# Mutating a nanobody against a DUF3783 protein

The target is a DUF3783 domain-containing protein from Butyricicoccus, and the sequence used may be a single domain of it. Its binding site spans two helical stretches and the strand and loop residues beside them. All structures and binding effects described here come from computation, and none has been measured.

Target sequence: MQVFLFHVPLKTEKQVAQLLRPYGISVRTISREQYTVPLGVLLGLRKAGRMLPSLGLEFAEPMLLMHGLPDDMVDAVLAQLKAAKISIDLKAITTPTNLEWNAMQMYAELRREREKFFANRK

Starting nanobody: QVQLVESVGGLVQPGDSLRLSCAASGPISSFRAMAWFRQVPGKEREFVSHITRSGFTFYADSVEGRFTISRDSAKRTVYLQMNTLAPEDTAAYYCAAARRPVLDPGWPGEYDSWGQGTLVTVSS

Here is the predicted structure of the unmutated complex.
């Protein structure tokens, strides 16, 4: 059970790690230099192949990724973030499809989904 | 495909209580979350409350402490108990459900099943 954080201050990372430690959930911040590394490689599920160069670009907002959490652990993560008033709008759970993606692709997809929702509300 | 049907709402006075129910046409154990939303004409649909399959509950700040979400899996029903109703609670109330984990409870796009809605009017 792992949680990846992206563009999160060190203070917030420590807070999340402390909140999730009792559940056996490891917490790791992924630096922007690793944003082109496939998520499955970052998770240790496959070996690194030919790596794309880092673009060094930071996201405009934080992102949170959950891997290997059963339903009750997903709920626990969301409940702890709410109770601690930690606001991270972009959140995802790993799937076989998105494990092939890197963080840049995940971020773009989550932003696209949110923008599509607001556009449809006009 | 599971259908959701809200109970009849009503016209009530400020300070009154009202309980809404939402009956599912199939087992609710397949849903990762069930929720209530509300909509005032001319405004966007607003999140009210959410209950996960594990039993965690979430509430909008505007209703926390006054409203309670619950479910009864044997009756295939989710409930919204609304206490201390005020005119600003006047809206169409919608039941919703998701088969996927809901990571943003306030986002209507997270939910893939919706009821037809029921009107609750709190007189001013």
């Amino acid at each position: 059970m792992q949680v990846f954080l992206f563009h999160v201050p060190l203070k917030t990372e420590k807070q999340v790690a402390q909140l999730l430690r009792p559940y056996g959930i490891s917490v790791r911040t992924i630096s922007r230099e690793q944003y082109t590394v496939p998520l499955g490689v970052l998770l240790g599920l496959r070996k690194a192949g030919r790596m794309l160069p880092s673009l060094g670009l930071e996201f405009a907002e934080p992102m949170l990724l959950m891997h290997g959490l059963p339903d009750d652990m997903v709920d626990a993560v969301l409940a702890q973030l709410k109770a601690a008033k930690i606001s991270i709008d972009l959140k995802a759970i790993t799937t076989p499809t998105n494990l092939e993606w890197n963080a840049m692709q995940m971020y773009a997809e989550l932003r696209r989904e949110r923008e599509k929702f607001f556009a449809n509300r006009k | 495909q599971v259908q959701l049907v809200e109970s009849v709402g009503g016209l009530v006075q400020p300070g009154d209580s009202l309980r809404l129910s939402c009956a599912a046409s199939g087992p609710i154990s397949s849903f990762r979350a069930m929720a209530w939303f509300r909509q005032v004409p001319g405004k966007e649909r607003e999140f009210v409350s959410h209950i996960t399959r594990s039993g965690f509950t979430f509430y909008a700040d505007s209703v926390e402490g006054r409203f309670t979400i619950s479910r009864d899996s044997a009756k295939r029903t989710v409930y919204l108990q609304m206490n201390t109703l005020a005119p600003e609670d006047t809206a169409a109330y919608y039941c919703a459900a998701a088969r996927r984990p809901v990571l943003d409870p306030g986002w209507p796009g997270e939910y893939d099943s919706w009821g037809q809605g029921t009107l609750v009017t709190v007189s001013s």

Residues are numbered sequentially along each chain, without an antibody numbering scheme. At the start, the binder's CDR1 and CDR2 loops meet the target's helical stretch from D71 to K82. CDR3 rests on target M66, K91, A92 and I93 and reaches the helix bearing R114 and F117. Each variant is compared with the template, the best design so far, initially this starting nanobody.

1. Binder L103, in CDR3, packs against target M66, K91, A92 and I93, and its backbone hydrogen-bonds to K91. What does L103->Y do? The variant ranks far lower. It cannot be placed on the target with confidence, so no new contacts can be described. A rigid ring with a polar tip may fit poorly into the largely nonpolar space that leucine occupies.

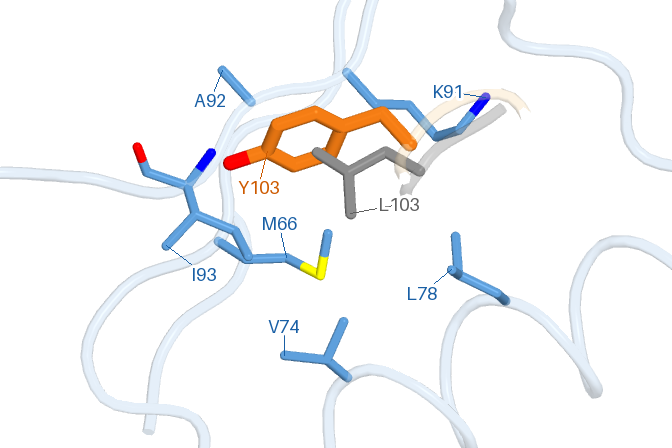
L103->Y is laid onto the earlier pose near target M66, K91 and I93, with the old side chain gray, the new one orange and target residues blue. Only one of the repeated predictions is pictured each time, with dashes for its possible hydrogen bonds; the text goes by what most predictions agree on, which may be fewer bonds.

2. In CDR2, binder T52 touches and hydrogen-bonds to target D75. How does T52->G fare? Its rank is about the same, and the template stays. Glycine makes no steady contact, and binder R53 loses its salt bridge with target D71, while binder D61 gains one with target K82. The gain may offset the losses.

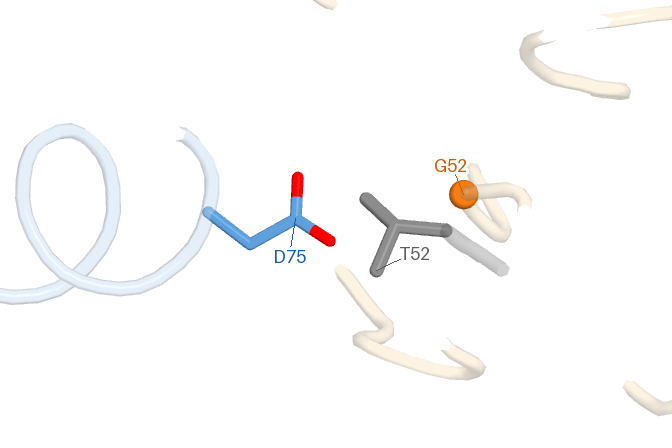
T52->G is shown beside target D75.

3. Binder F56, also in CDR2, lies against target D75, A76 and A79. What follows from F56->K? This mutation is computed to be unfavorable. No dependable pose emerges, leaving the cause uncertain. A charged amine may be a poor match for the two alanines, even with an aspartate nearby.

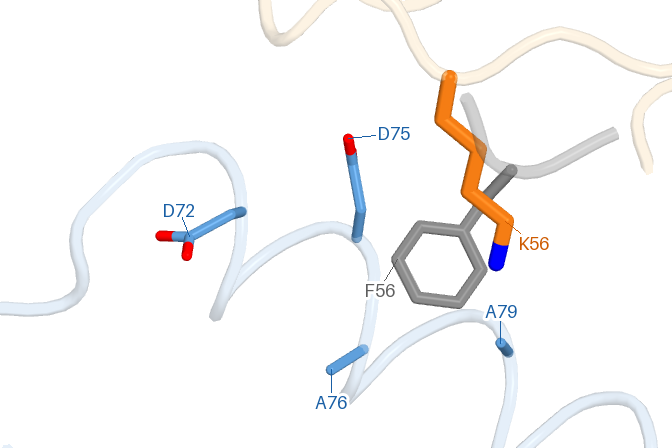
F56->K is shown with target D72, D75, A76 and A79.

4. Binder S54 sits against target D72 and hydrogen-bonds to D75. How does S54->K compare? It ranks lower. The lysine only grazes the two aspartates, and binder F56 loses contact with target A79. A short hydroxyl side chain probably suits this close approach better than a long one, despite the complementary charge.

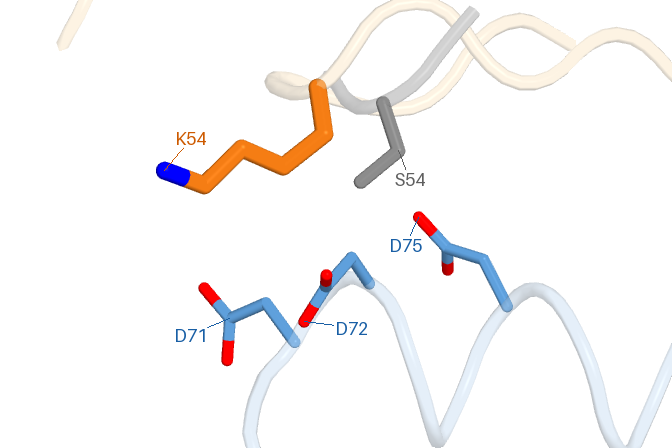
S54->K is shown with target D71, D72 and D75.

5. The ring of binder F58 rests on target L78, A79 and K82. What comes of adding a hydroxyl through F58->Y? The ranking is essentially unchanged, and the mutation is not kept. Tyrosine retains only the packing against K82, which suggests some latitude in how this ring sits.

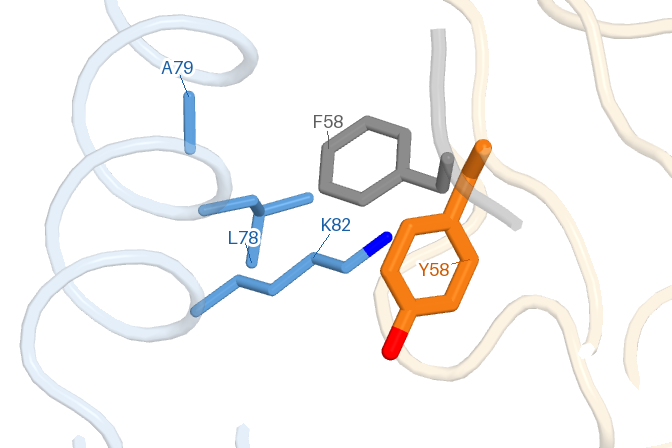
F58->Y is shown with target L78, A79 and K82.

6. Binder D104, in CDR3, has no steady contact with the target. What is the effect of D104->N? The variant ranks far higher and becomes the template. N104 hydrogen-bonds to target K91 and to the backbone of D89. Binder W107 gains packing on target D89, binder E110 gains packing on target F117, and binder D61 forms a salt bridge with target K82. Unlike charged aspartate, asparagine can donate hydrogen bonds, and the neutral amide probably also avoids repulsion from D89.

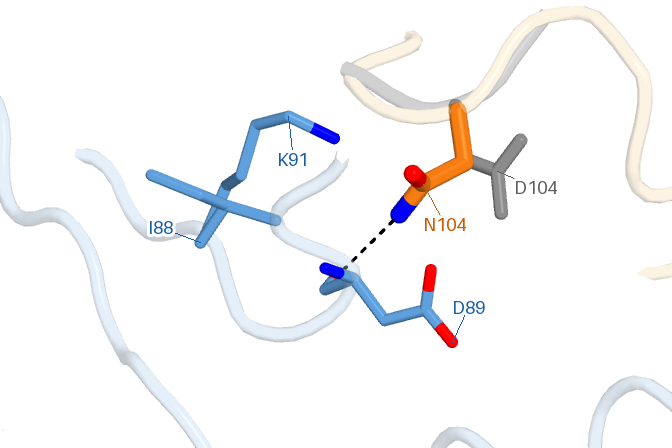
D104->N is shown with target I88, D89 and K91.

7. With N104 in place, binder F56 still covers target D75, A76 and A79. What happens when F56->G removes its side chain? The computed effect is about neutral, so the template keeps phenylalanine. The glycine backbone hydrogen-bonds to D75, perhaps making up for the lost packing. The ring appears dispensable here, so its loss alone is unlikely to explain the lysine result.

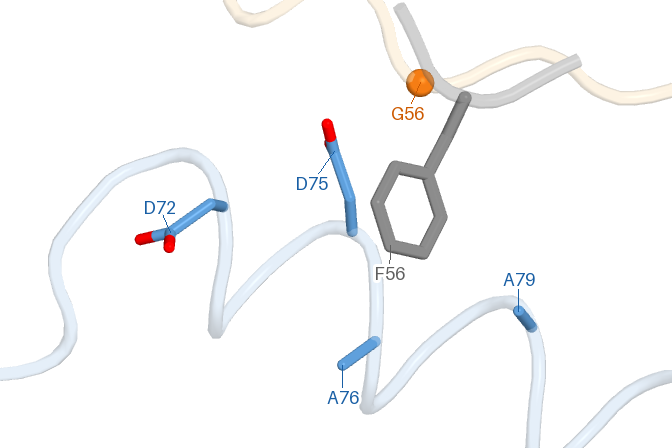
F56->G is shown with target D72, D75, A76 and A79.

8. How does F56->Y fare at that same contact with target D75, A76 and A79? It ranks about level with the template, which is retained. Tyrosine packs against the same residues, and in this background its hydroxyl seems to add little.

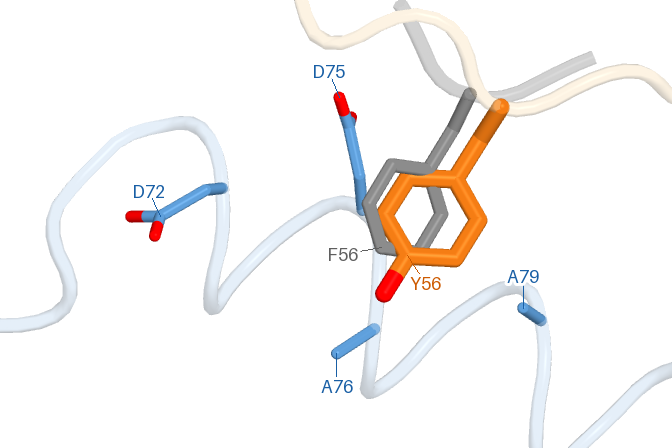
F56->Y is shown with target D72, D75, A76 and A79.

9. Binder G109, in CDR3, only brushes target F117. What does G109->S bring? The mutation is computed to be unfavorable. Serine makes marginal contact with target E113 and F117. Binder P108 gains packing on F117, but binder E110 loses it, binder W107 leaves target F118, and the bridge from binder D61 to target K82 disappears. Serine may shift the loop without making a firm contact in return.

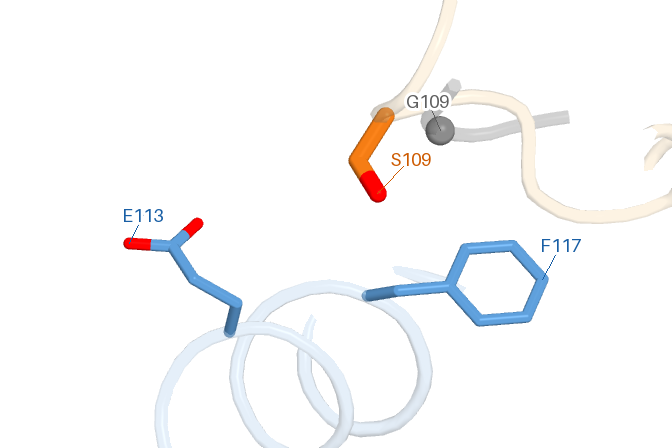
G109->S is shown with target E113 and F117.

10. Binder L103 lies among target M66, K91, A92 and I93. What is the result of L103->R? The variant ranks lower. Arginine packs on and hydrogen-bonds with K91 and forms a salt bridge with target E113, but the packing on M66, A92 and I93 is gone. Binder W107 and E110 also lose their contacts with target F118 and F117, respectively. The new charge pair apparently cannot repay the lost nonpolar contact.

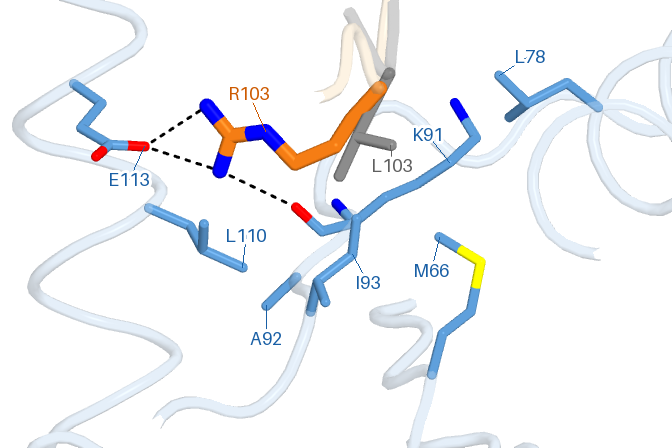
L103->R is shown with target residues including M66, K91, I93 and E113.

11. Where does G109->E land, replacing the binder glycine that skims target F117? It ranks higher and is adopted as the template, alongside N104. E109 packs against target F117 and R121 and forms a salt bridge with R121, while binder E110 loses contact with F117. Glutamate probably supplies the reach and charge that serine lacks.

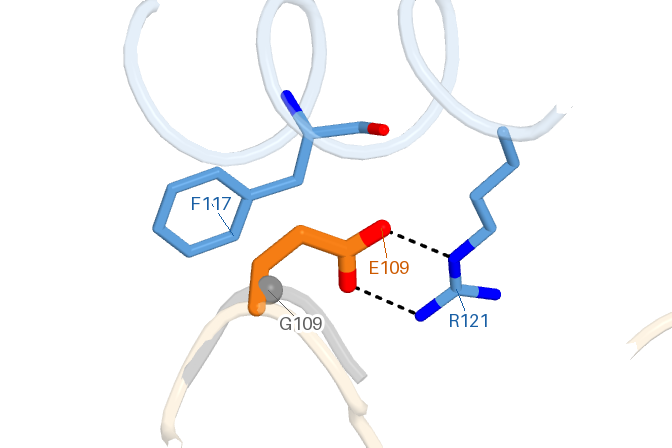
G109->E is shown with target F117 and R121.

12. Binder E110 now has no steady target contact. What does E110->Y change? This mutation is computed to be favorable and joins N104 and E109 in the template. Tyrosine makes no steady contact either, but binder R100 gains a salt bridge with target E113. The benefit is probably indirect: removing a negative charge may free R100, or the ring may help position the loop.

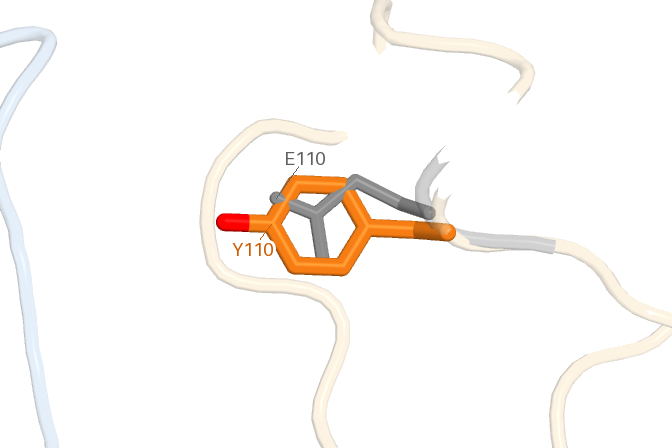
E110->Y is shown with no target residue close enough to be drawn.

13. How does the updated template respond to L103->G, which removes the binder side chain touching target M66, K91, A92 and I93? The variant ranks far lower. Its placement on the target is unreliable. Glycine presumably leaves the nonpolar space empty and may loosen CDR3.

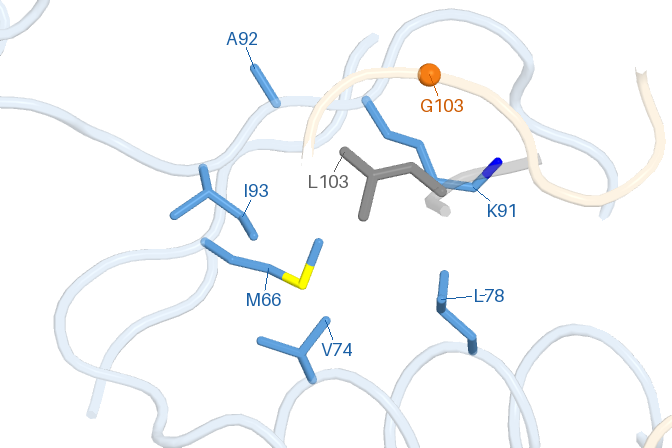
L103->G is laid onto the earlier pose near target M66, K91, A92 and I93.

14. Glutamine is near leucine in size, so what does L103->Q do against target M66, K91, A92 and I93? It is computed to be strongly unfavorable. Q103 packs on all of them and hydrogen-bonds to the K91 backbone. Binder N104 adds contacts with K91, and binder W107 reaches target L90. Farther away, binder R32 loses its salt bridge with target D75 and its hydrogen bond to the D71 backbone, and binder S54 loses its bond to the D72 backbone. Burying a polar amide is probably costly even when the packing partners stay the same.

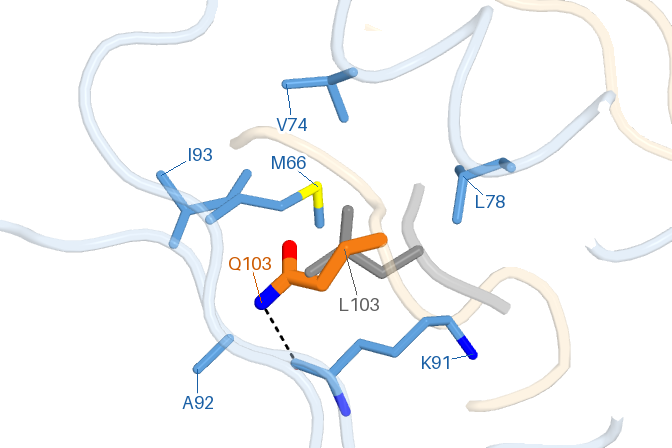
L103->Q is shown with target M66, K91, A92 and I93.

15. Binder F56 still rests on target D75, A76 and A79. What does F56->Y do now that the template carries E109 and Y110? This time it ranks far lower. The nanobody takes a different pose, with Y56 only glancing target N120 and R121. The contacts do not explain the switch, but a mutation that is neutral in one background evidently need not be so in another.

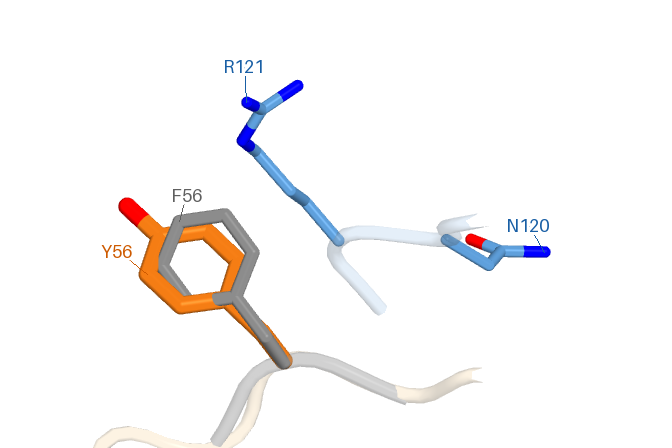
F56->Y is shown near target N120 and R121, with the old binder laid onto the new pose.

The best design is variant 12, carrying D104->N, G109->E and E110->Y. It ranks far higher than the start, and its interface is predicted with confidence.

Final nanobody: QVQLVESVGGLVQPGDSLRLSCAASGPISSFRAMAWFRQVPGKEREFVSHITRSGFTFYADSVEGRFTISRDSAKRTVYLQMNTLAPEDTAAYYCAAARRPVLNPGWPEYYDSWGQGTLVTVSS

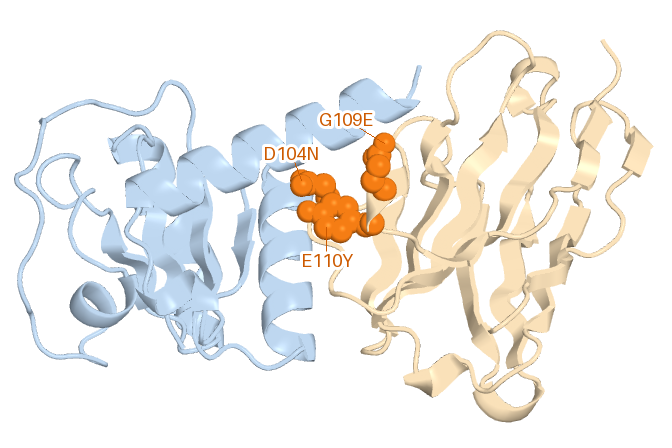
The final complex shows the target in pale blue, the binder in pale orange and the side chains that differ from the start as orange spheres.

The predictions favor a CDR3 anchored by nonpolar leucine at binder position 103, against target M66, K91, A92 and I93. They favor a neutral amide at 104 for target D89 and K91, and a long acidic side chain at 109 for target F117 and R121. Tyrosine is preferred to glutamate at 110, apparently indirectly. Binder R100, P101 and W107 add modelled contacts with target E113, I93 and the R114, F117 and F118 patch, respectively, though their roles are untested by mutation.

Against the target's acidic D71, D72 and D75, the modelled interface uses binder R32 and R53 and the small hydroxyl side chains of T52 and S54. Binder F56 and F58 cover the adjoining helix surface, and binder D61 pairs with target K82. Positions 52, 56 and 58 show some tolerance, depending at least for 56 on the background. The predictions argue against tyrosine, arginine, glycine or glutamine at 103, lysine at 54 or 56, serine at 109, and tyrosine at 56 once E109 and Y110 are present.